A phenylalanine on a helix is the landmark of this site on an XRE family transcriptional regulator from Corynebacterium. It belongs to a largely nonpolar helical surface, bordered by strands and a more polar patch.

The target's sequence is: MTVNEKRGGDSVSYAVKVKREQMNELRRLTRKNETEMAKTIGVSRGTYRRAMEGENVSAAFIAGASLGFQVPFDSLFYTVETATKQAA

The starting design, a 93-residue minibinder, is: NEEEEEEEIEVEVADDDDDELNTEELIKKYKKYYKVFKKIAKEYGPELEELLKKMKKALEEKNIKAIEKLVAKIAVLILILRRRRRRKKKEEE

In silico complex, binder last:
Amino acid sequence: MTVNEKRGGDSVSYAVKVKREQMNELRRLTRKNETEMAKTIGVSRGTYRRAMEGENVSAAFIAGASLGFQVPFDSLFYTVETATKQAA
Amino acid sequence: NEEEEEEEIEVEVADDDDDELNTEELIKKYKKYYKVFKKIAKEYGPELEELLKKMKKALEEKNIKAIEKLVAKIAVLILILRRRRRRKKKEEE
């Protein structure tokens, strides 16, 4: 059930993605533009945009969003398990 | 090849323009996030403790790349564990 997802030491692949609706709501609640959101998170504007377009996010993005907005990071992110060759 | 498979955790970030913090500022940021992880780890027991020990050591060594990989691994593990707890509660109802 759970073991192949514990730490990824055994070729378990995960990607972390942004919950777009939650991030957009946070942006509206904080009254920030895209540049200000990226600065609060501590990433480039391009990195923020790519995350909002569905690309995988980085450690810095996860940490920065949680700290910068003072919200639980799991309210803004979710994991997907990546298959070896699913989309290829 | 690791990108294709998302190897363990997708942790690579494109360069952040030059918003780069120097090493001390990055360490300060990750020390704050370490505290967040420690708080969460109290709810999940030993599954996170080994990774947190490694993160603490990486912070002391100022090994930014190791810290970043550990942050991503810990974050993913927390997300998985929280999802499993919600699923387990539903099954008990």

At the start, the binder's helix 3 meets that phenylalanine, F73, and reaches target residues Y14, A59, I62 and D74. Its helix 1 covers the target's A63, S66 and L67, while its acidic N-terminal loop pairs with the backbone of target Y14. All structures and binding outcomes here are computer predictions, not measurements. Each trial makes one or two replacements in the baseline, the best design up to that point.

## Trial 1: A75Y/V76Y

Tyrosines replace two neighbors on binder helix 3: A75, which touches the target's I62 and F73, and V76, which touches its Y14. The variant is predicted to bind far worse and is dropped. No reliable bound arrangement emerges, so there are no new contacts to examine. Two large rings probably crowd a closely fitting helix face, though either could be responsible.

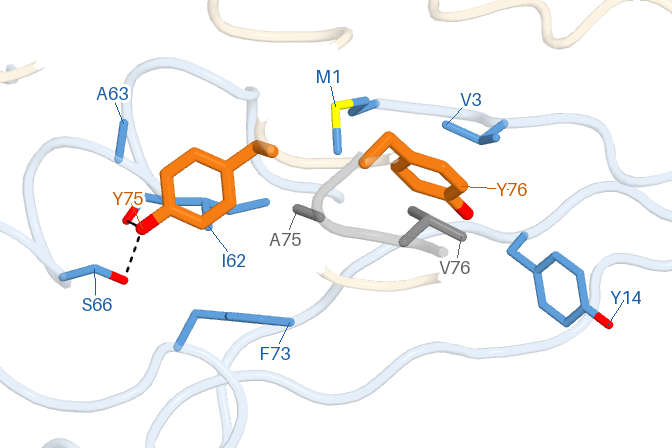
A75Y/V76Y, with old side chains in gray, new ones in orange, and target residues including Y14, I62 and F73 in blue. Dashes in these pictures mark polar contacts in a single prediction; a bond that most other predictions lack is treated as absent in the text.

## Trial 2: L21I/A75V

The binder's L21 is a loop residue with no lasting target contact, and its A75 sits against target I62 and F73. With both replaced, the design is predicted to bind better and becomes the baseline.

I21 also lacks a steady partner, while V75 keeps those of alanine. The binder shifts, bringing its D19 into a hydrogen bond with target S44 and its K29 against target A63. Valine's extra methyl groups plausibly fill the nonpolar space more fully, but an effect of I21 on the loop cannot be excluded.

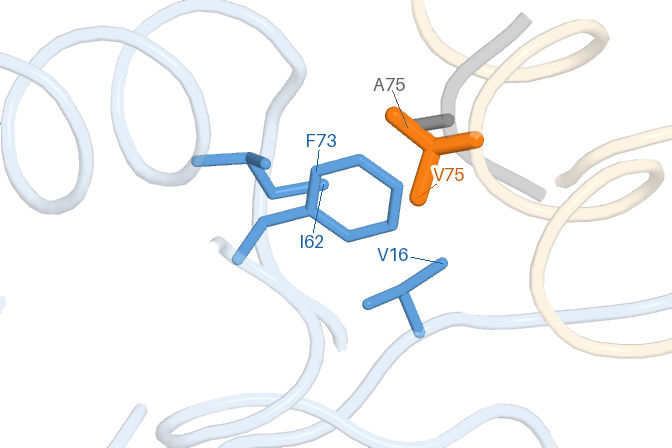
A75V beside target residues V16, I62 and F73.

## Trial 3: E12Q

This replacement removes the charge from binder loop residue E12, which pairs with the backbone of target Y14 and hydrogen-bonds to target N56 and T82. Predicted binding is about the same, and the baseline stays. Q12 holds none of those contacts steadily, which suggests that they add little net benefit, as is common for polar contacts that compete with water.

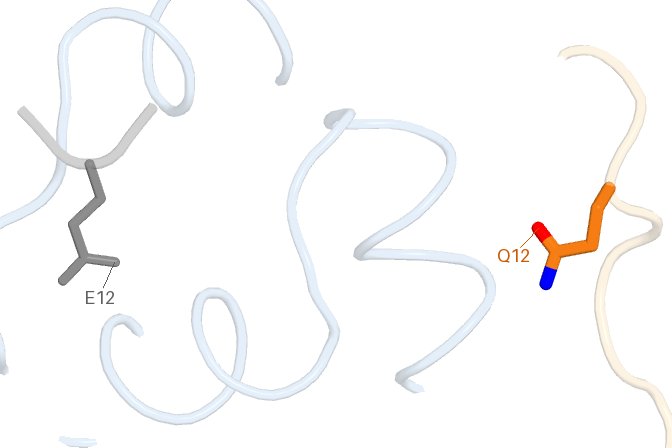
E12Q, with the old binder laid onto the new pose and no target residue close enough to draw.

## Trial 4: E7N

E7, early in the binder's loop, has no regular partner on the target. Asparagine here leaves the prediction essentially unchanged and is not kept. N7 finds no partner either. Elsewhere, binder I9 leaves target Y14 and binder D19 stops resting against target V43 and S44, apparently at little cost.

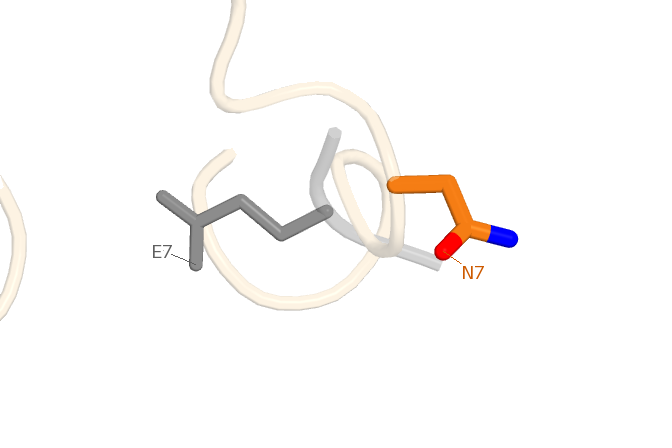
E7N, with the old binder overlaid on the new pose and no target residue within drawing range.

## Trial 5: D16N/V71W

In the baseline, the binder's loop residue D16 hydrogen-bonds to target S58, and its helix 3 residue V71 touches target A59. This pair of replacements is predicted to bind worse, so the baseline stands.

W71 reaches target A59, I62 and A63, but N16 has no steady contact. Binder A14 also leaves target S58, and binder D18 loses its hydrogen bond to target T47 and its salt bridge to R50. The bulky indole may displace the binder, or the lost charge may loosen the loop. In either case, wider nonpolar contact does not make up the difference.

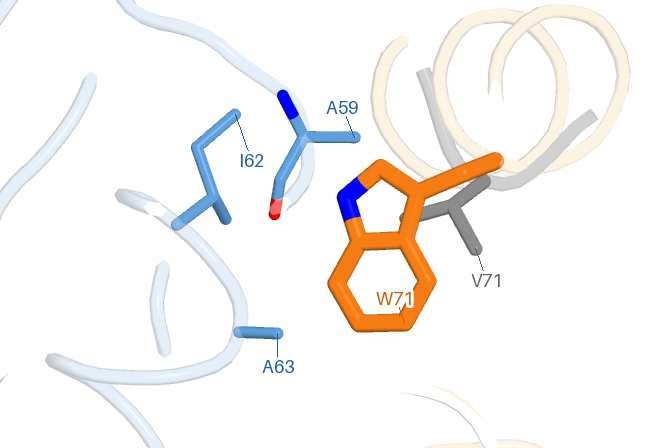
V71W with target residues A59, I62 and A63.

## Trial 6: Y33F/K39E

Both positions are on binder helix 1. Y33 lies across target I62, A63, S66, L67 and F73 and hydrogen-bonds to S66, whereas K39 has no steady target contact. The result is predicted to bind better, and both replacements carry forward.

F33 covers the same residues without the hydrogen bond, and the binder gives up some contact with target S44, S58 and A63 elsewhere. A mostly nonpolar patch may prefer a ring with no hydroxyl to strip of water. E39 makes no lasting contact but could act through charge or helix stability, so the credit cannot be assigned.

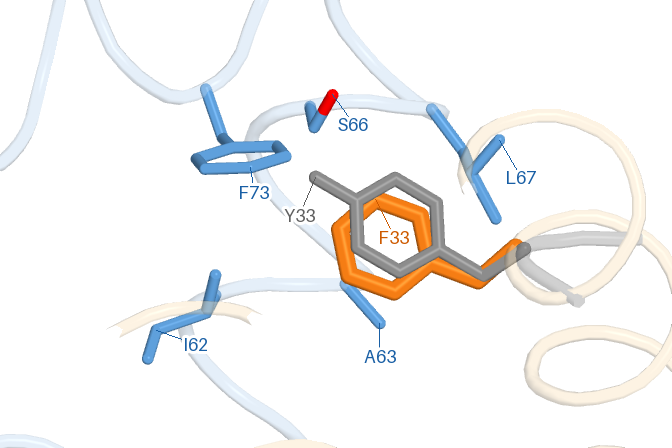
Y33F among target residues I62, A63, S66, L67 and F73.

## Trial 7: V75I/R84H

On binder helix 3, V75 contacts target I62 and F73, while R84 has no stable partner in this baseline. The variant is predicted to bind about as well and is not adopted. I75 keeps valine's partners, and H84 remains unengaged. Binder F33 loses target I62 and binder E68 loses target A59, so the extra carbon at 75 may be accommodated by small adjustments nearby.

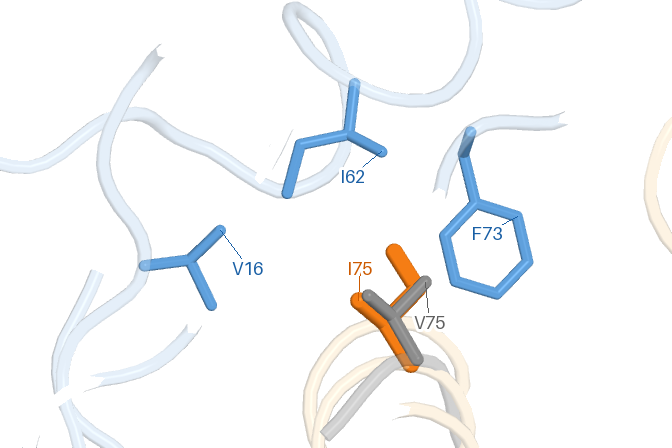
V75I next to target residues V16, I62 and F73.

## Trial 8: E10S/V75F

The binder's loop residue E10 only grazes target S11, and its V75 rests on target I62 and F73. Predicted binding is far worse after these replacements, and neither is kept.

S10 forms backbone hydrogen bonds with target V12 and Y14, and F75 adds target V16 and F77 to valine's partners, while binder L79 loses target T79. The contacts alone do not explain so large a drop. Crowding by the ring is a reasonable inference, consistent with trial 1, although neither trial changes position 75 alone.

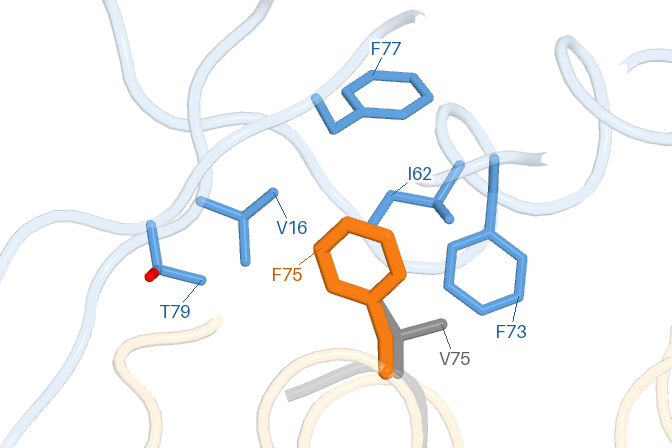
V75F with target residues V16, I62, F73, F77 and T79.

## Trial 9: E20Y/R83T

E20 in the binder's loop has no steady contact, and R83 on its helix 3 just brushes target T79. The prediction hardly moves, leaving the baseline in place. The binder shifts, but neither Y20 nor T83 engages the target, so both positions appear peripheral in this design.

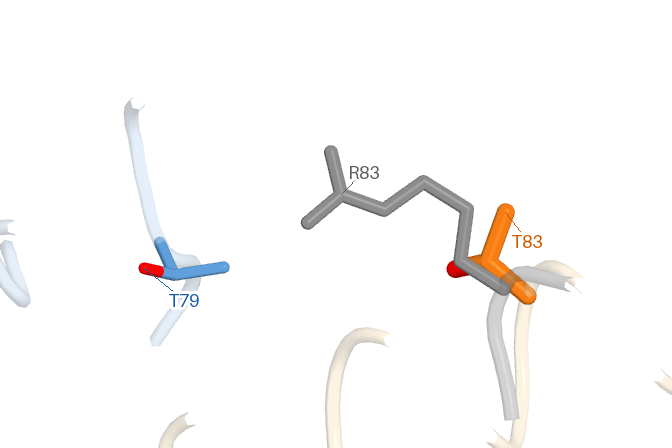
R83T near target residue T79.

## Trial 10: I80V

This replacement trims a carbon from I80, a binder helix 3 residue that leans on target Y14. The trimmed design is predicted to bind similarly, and I80 stays. V80 still reaches the tyrosine, suggesting that either branched side chain is enough here.

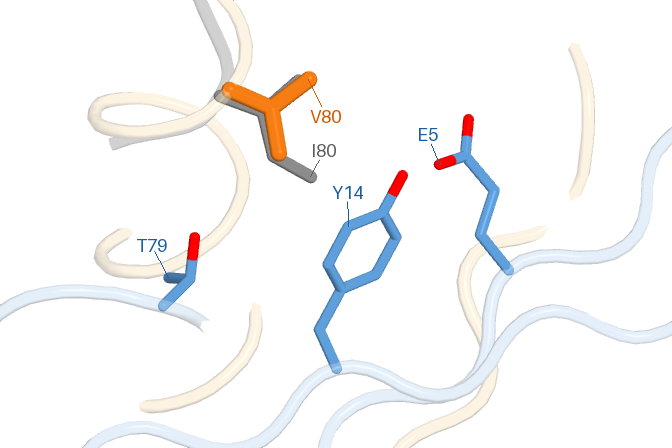
I80V with target residues E5, Y14 and T79.

## Trial 11: F37M

F37 on binder helix 1 sets its ring against target F73. Methionine makes no appreciable difference to predicted binding and is not retained. M37 only skims F73, so this aromatic pairing seems to supply little of the overall interaction.

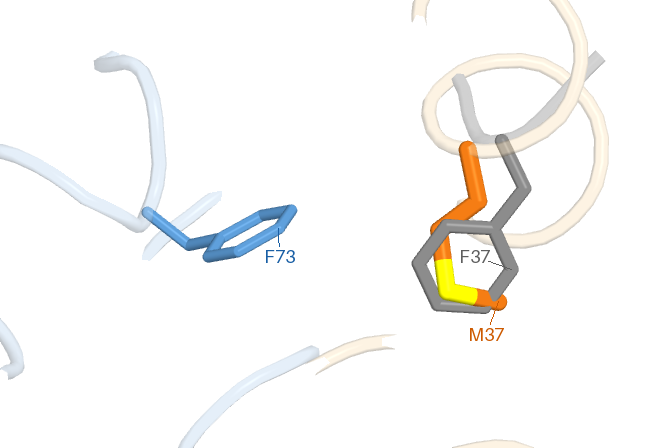
F37M beside target residue F73.

## Trial 12: L79S

A small polar side chain replaces L79 on binder helix 3, which spans target F73, D74, Y78 and T79. Binding is predicted to stay about level, and the baseline holds. The binder shifts, S79 retains only a faint contact with target T79, and binder R82 no longer rests against target D74. The contacts do not explain why so much can be lost without a penalty.

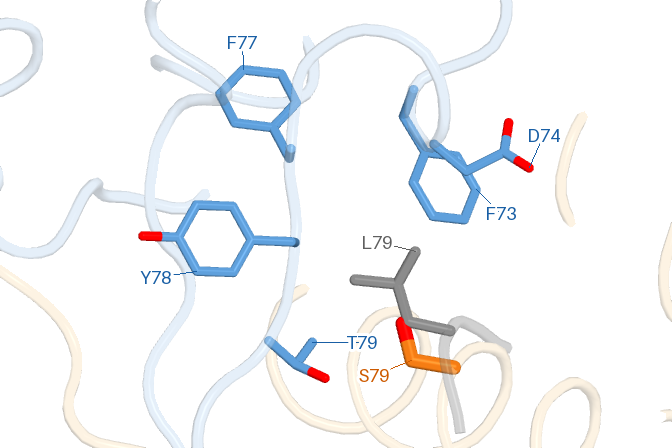
L79S with target residues F73, D74, F77, Y78 and T79.

## Trial 13: A14K/I78L

The binder's A14, in the loop, lightly touches target V57 and S58, and its I78, on helix 3, meets target F73. This variant is predicted to bind neither better nor worse and is set aside. K14 has no lasting partner, L78 keeps F73, and a shift brings binder K29 against target A63 and G64. Leucine probably serves as a like-for-like nonpolar substitute.

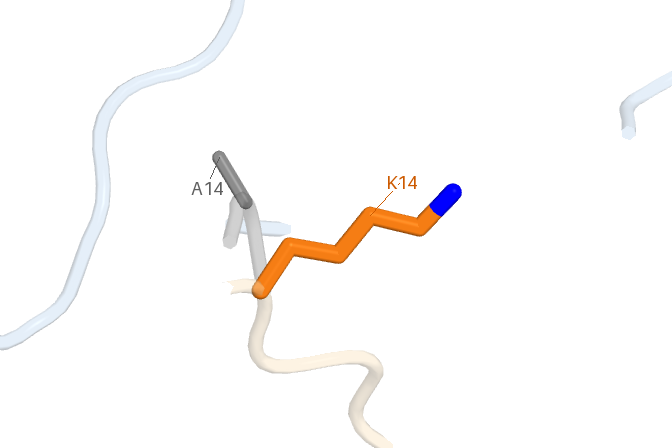
A14K, with the old binder superimposed on the new pose and no target residue near enough to show.

## Trial 14: L79M

Binder L79, in contact with target F73, D74, Y78 and T79, becomes a flexible methionine. Predicted binding is much the same, so leucine remains. M79 trades target D74 for F77, while target T79 gains a contact from binder V76 and a hydrogen bond from binder R83. Taken with the serine variant, this points to a permissive position.

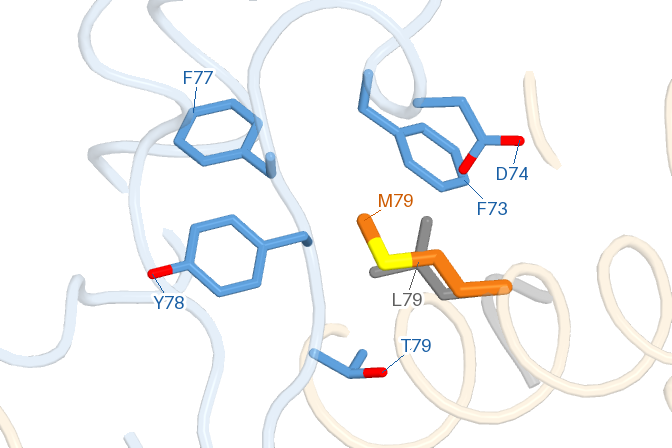
L79M among target residues F73, D74, F77, Y78 and T79.

## Trial 15: A72M

A72 on binder helix 3 makes no steady contact with the target. With methionine there, the design is predicted to bind better and becomes the baseline.

M72 reaches target V16, A59 and I62. The binder shifts, and its loop residues E12, A14 and D19 settle against target A15, S58 and S44, respectively. Because this replacement comes alone, the gain belongs to it. The likely reason is that a long, flexible side chain fills a nonpolar space between the target's strand and helix that alanine cannot reach.

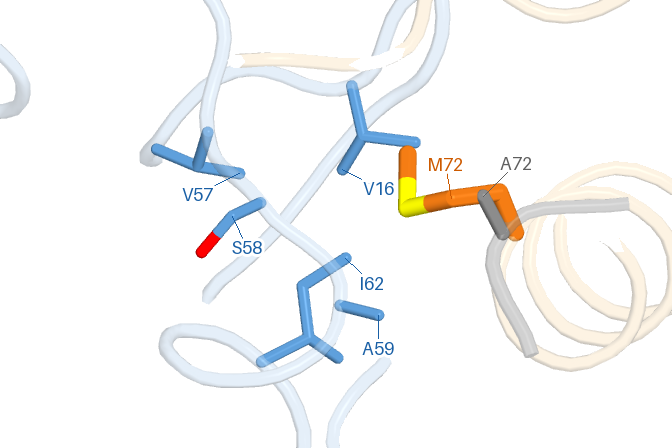
A72M with target residues V16, V57, S58, A59 and I62.

## Trial 16: V75M

Methionine replaces binder V75, which still sits against target I62 and F73. The design is predicted to bind worse, and valine stays.

M75 has the same partners as valine. Elsewhere the binder gains contacts with target N56 and T79, but its D19 loses target V43 and its hydrogen bonds to S44. A longer side chain in an already filled space may push the binder out of position, which also fits the results with aromatic rings at 75.

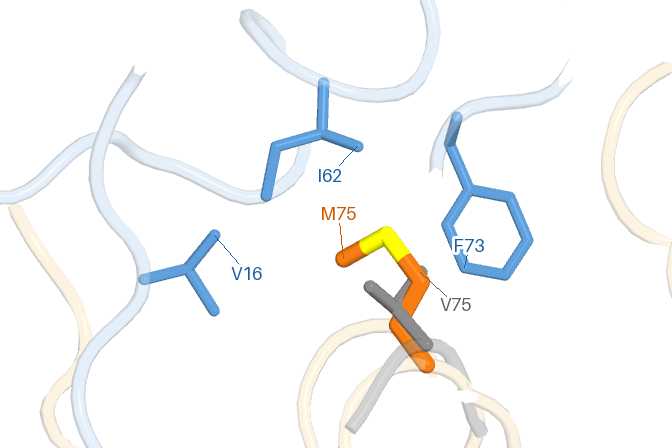
V75M beside target residues V16, I62 and F73.

## The final design

The best design is that of trial 15, carrying L21I/Y33F/K39E/A72M/A75V. It is predicted to bind far better than the start, with a confidently modelled interface.

Its sequence is: NEEEEEEEIEVEVADDDDDEINTEELIKKYKKFYKVFKEIAKEYGPELEELLKKMKKALEEKNIKAIEKLVMKIVVLILILRRRRRRKKKEEE

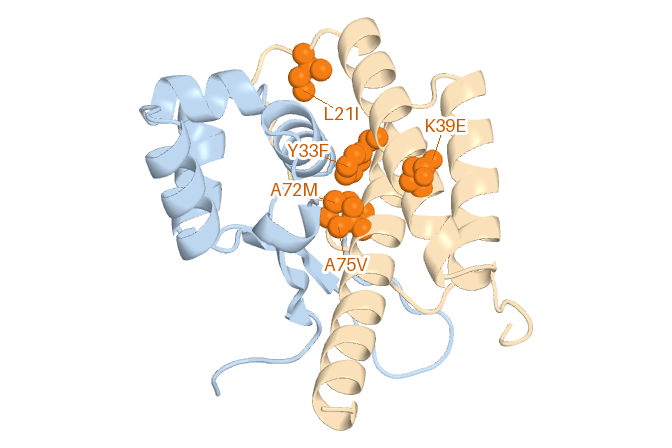
The whole final complex, with the target in pale blue, the binder in pale orange, and side chains that differ from the start as orange spheres.

## What this target wants

The predictions favor a closely fitted nonpolar face over the target's V16, A59, I62 and F73. At binder position 72, methionine's reach gives the only gain traced to a single replacement. Position 75 suits a compact branched side chain, valine or isoleucine. At 33, phenylalanine covers the target helix from I62 to L67 without needing a hydroxyl. The gains with V75 and F33 come alongside I21 and E39, so those pairs are best kept together.

Around this core, the binder's loop pairs with target Y14 through the backbone of E10 and E12, and its D16, D18 and D19 offer carboxylates to target S44, T47, R50 and S58. Contacts from these aspartates are lost in two of the poorer variants, which argues for preserving them without proving them essential. Binder positions 37, 78, 79 and 80 touch the target but accept the replacements tried with little predicted effect.

The predictions disfavor added bulk where helix 3 already meets the target closely. Methionine at 75 is the isolated case, and every variant with an aromatic ring at 71, 75 or 76 is also predicted to bind worse, though each carries a second replacement. Extra length is better spent at 72, where nonpolar target surface lies within reach.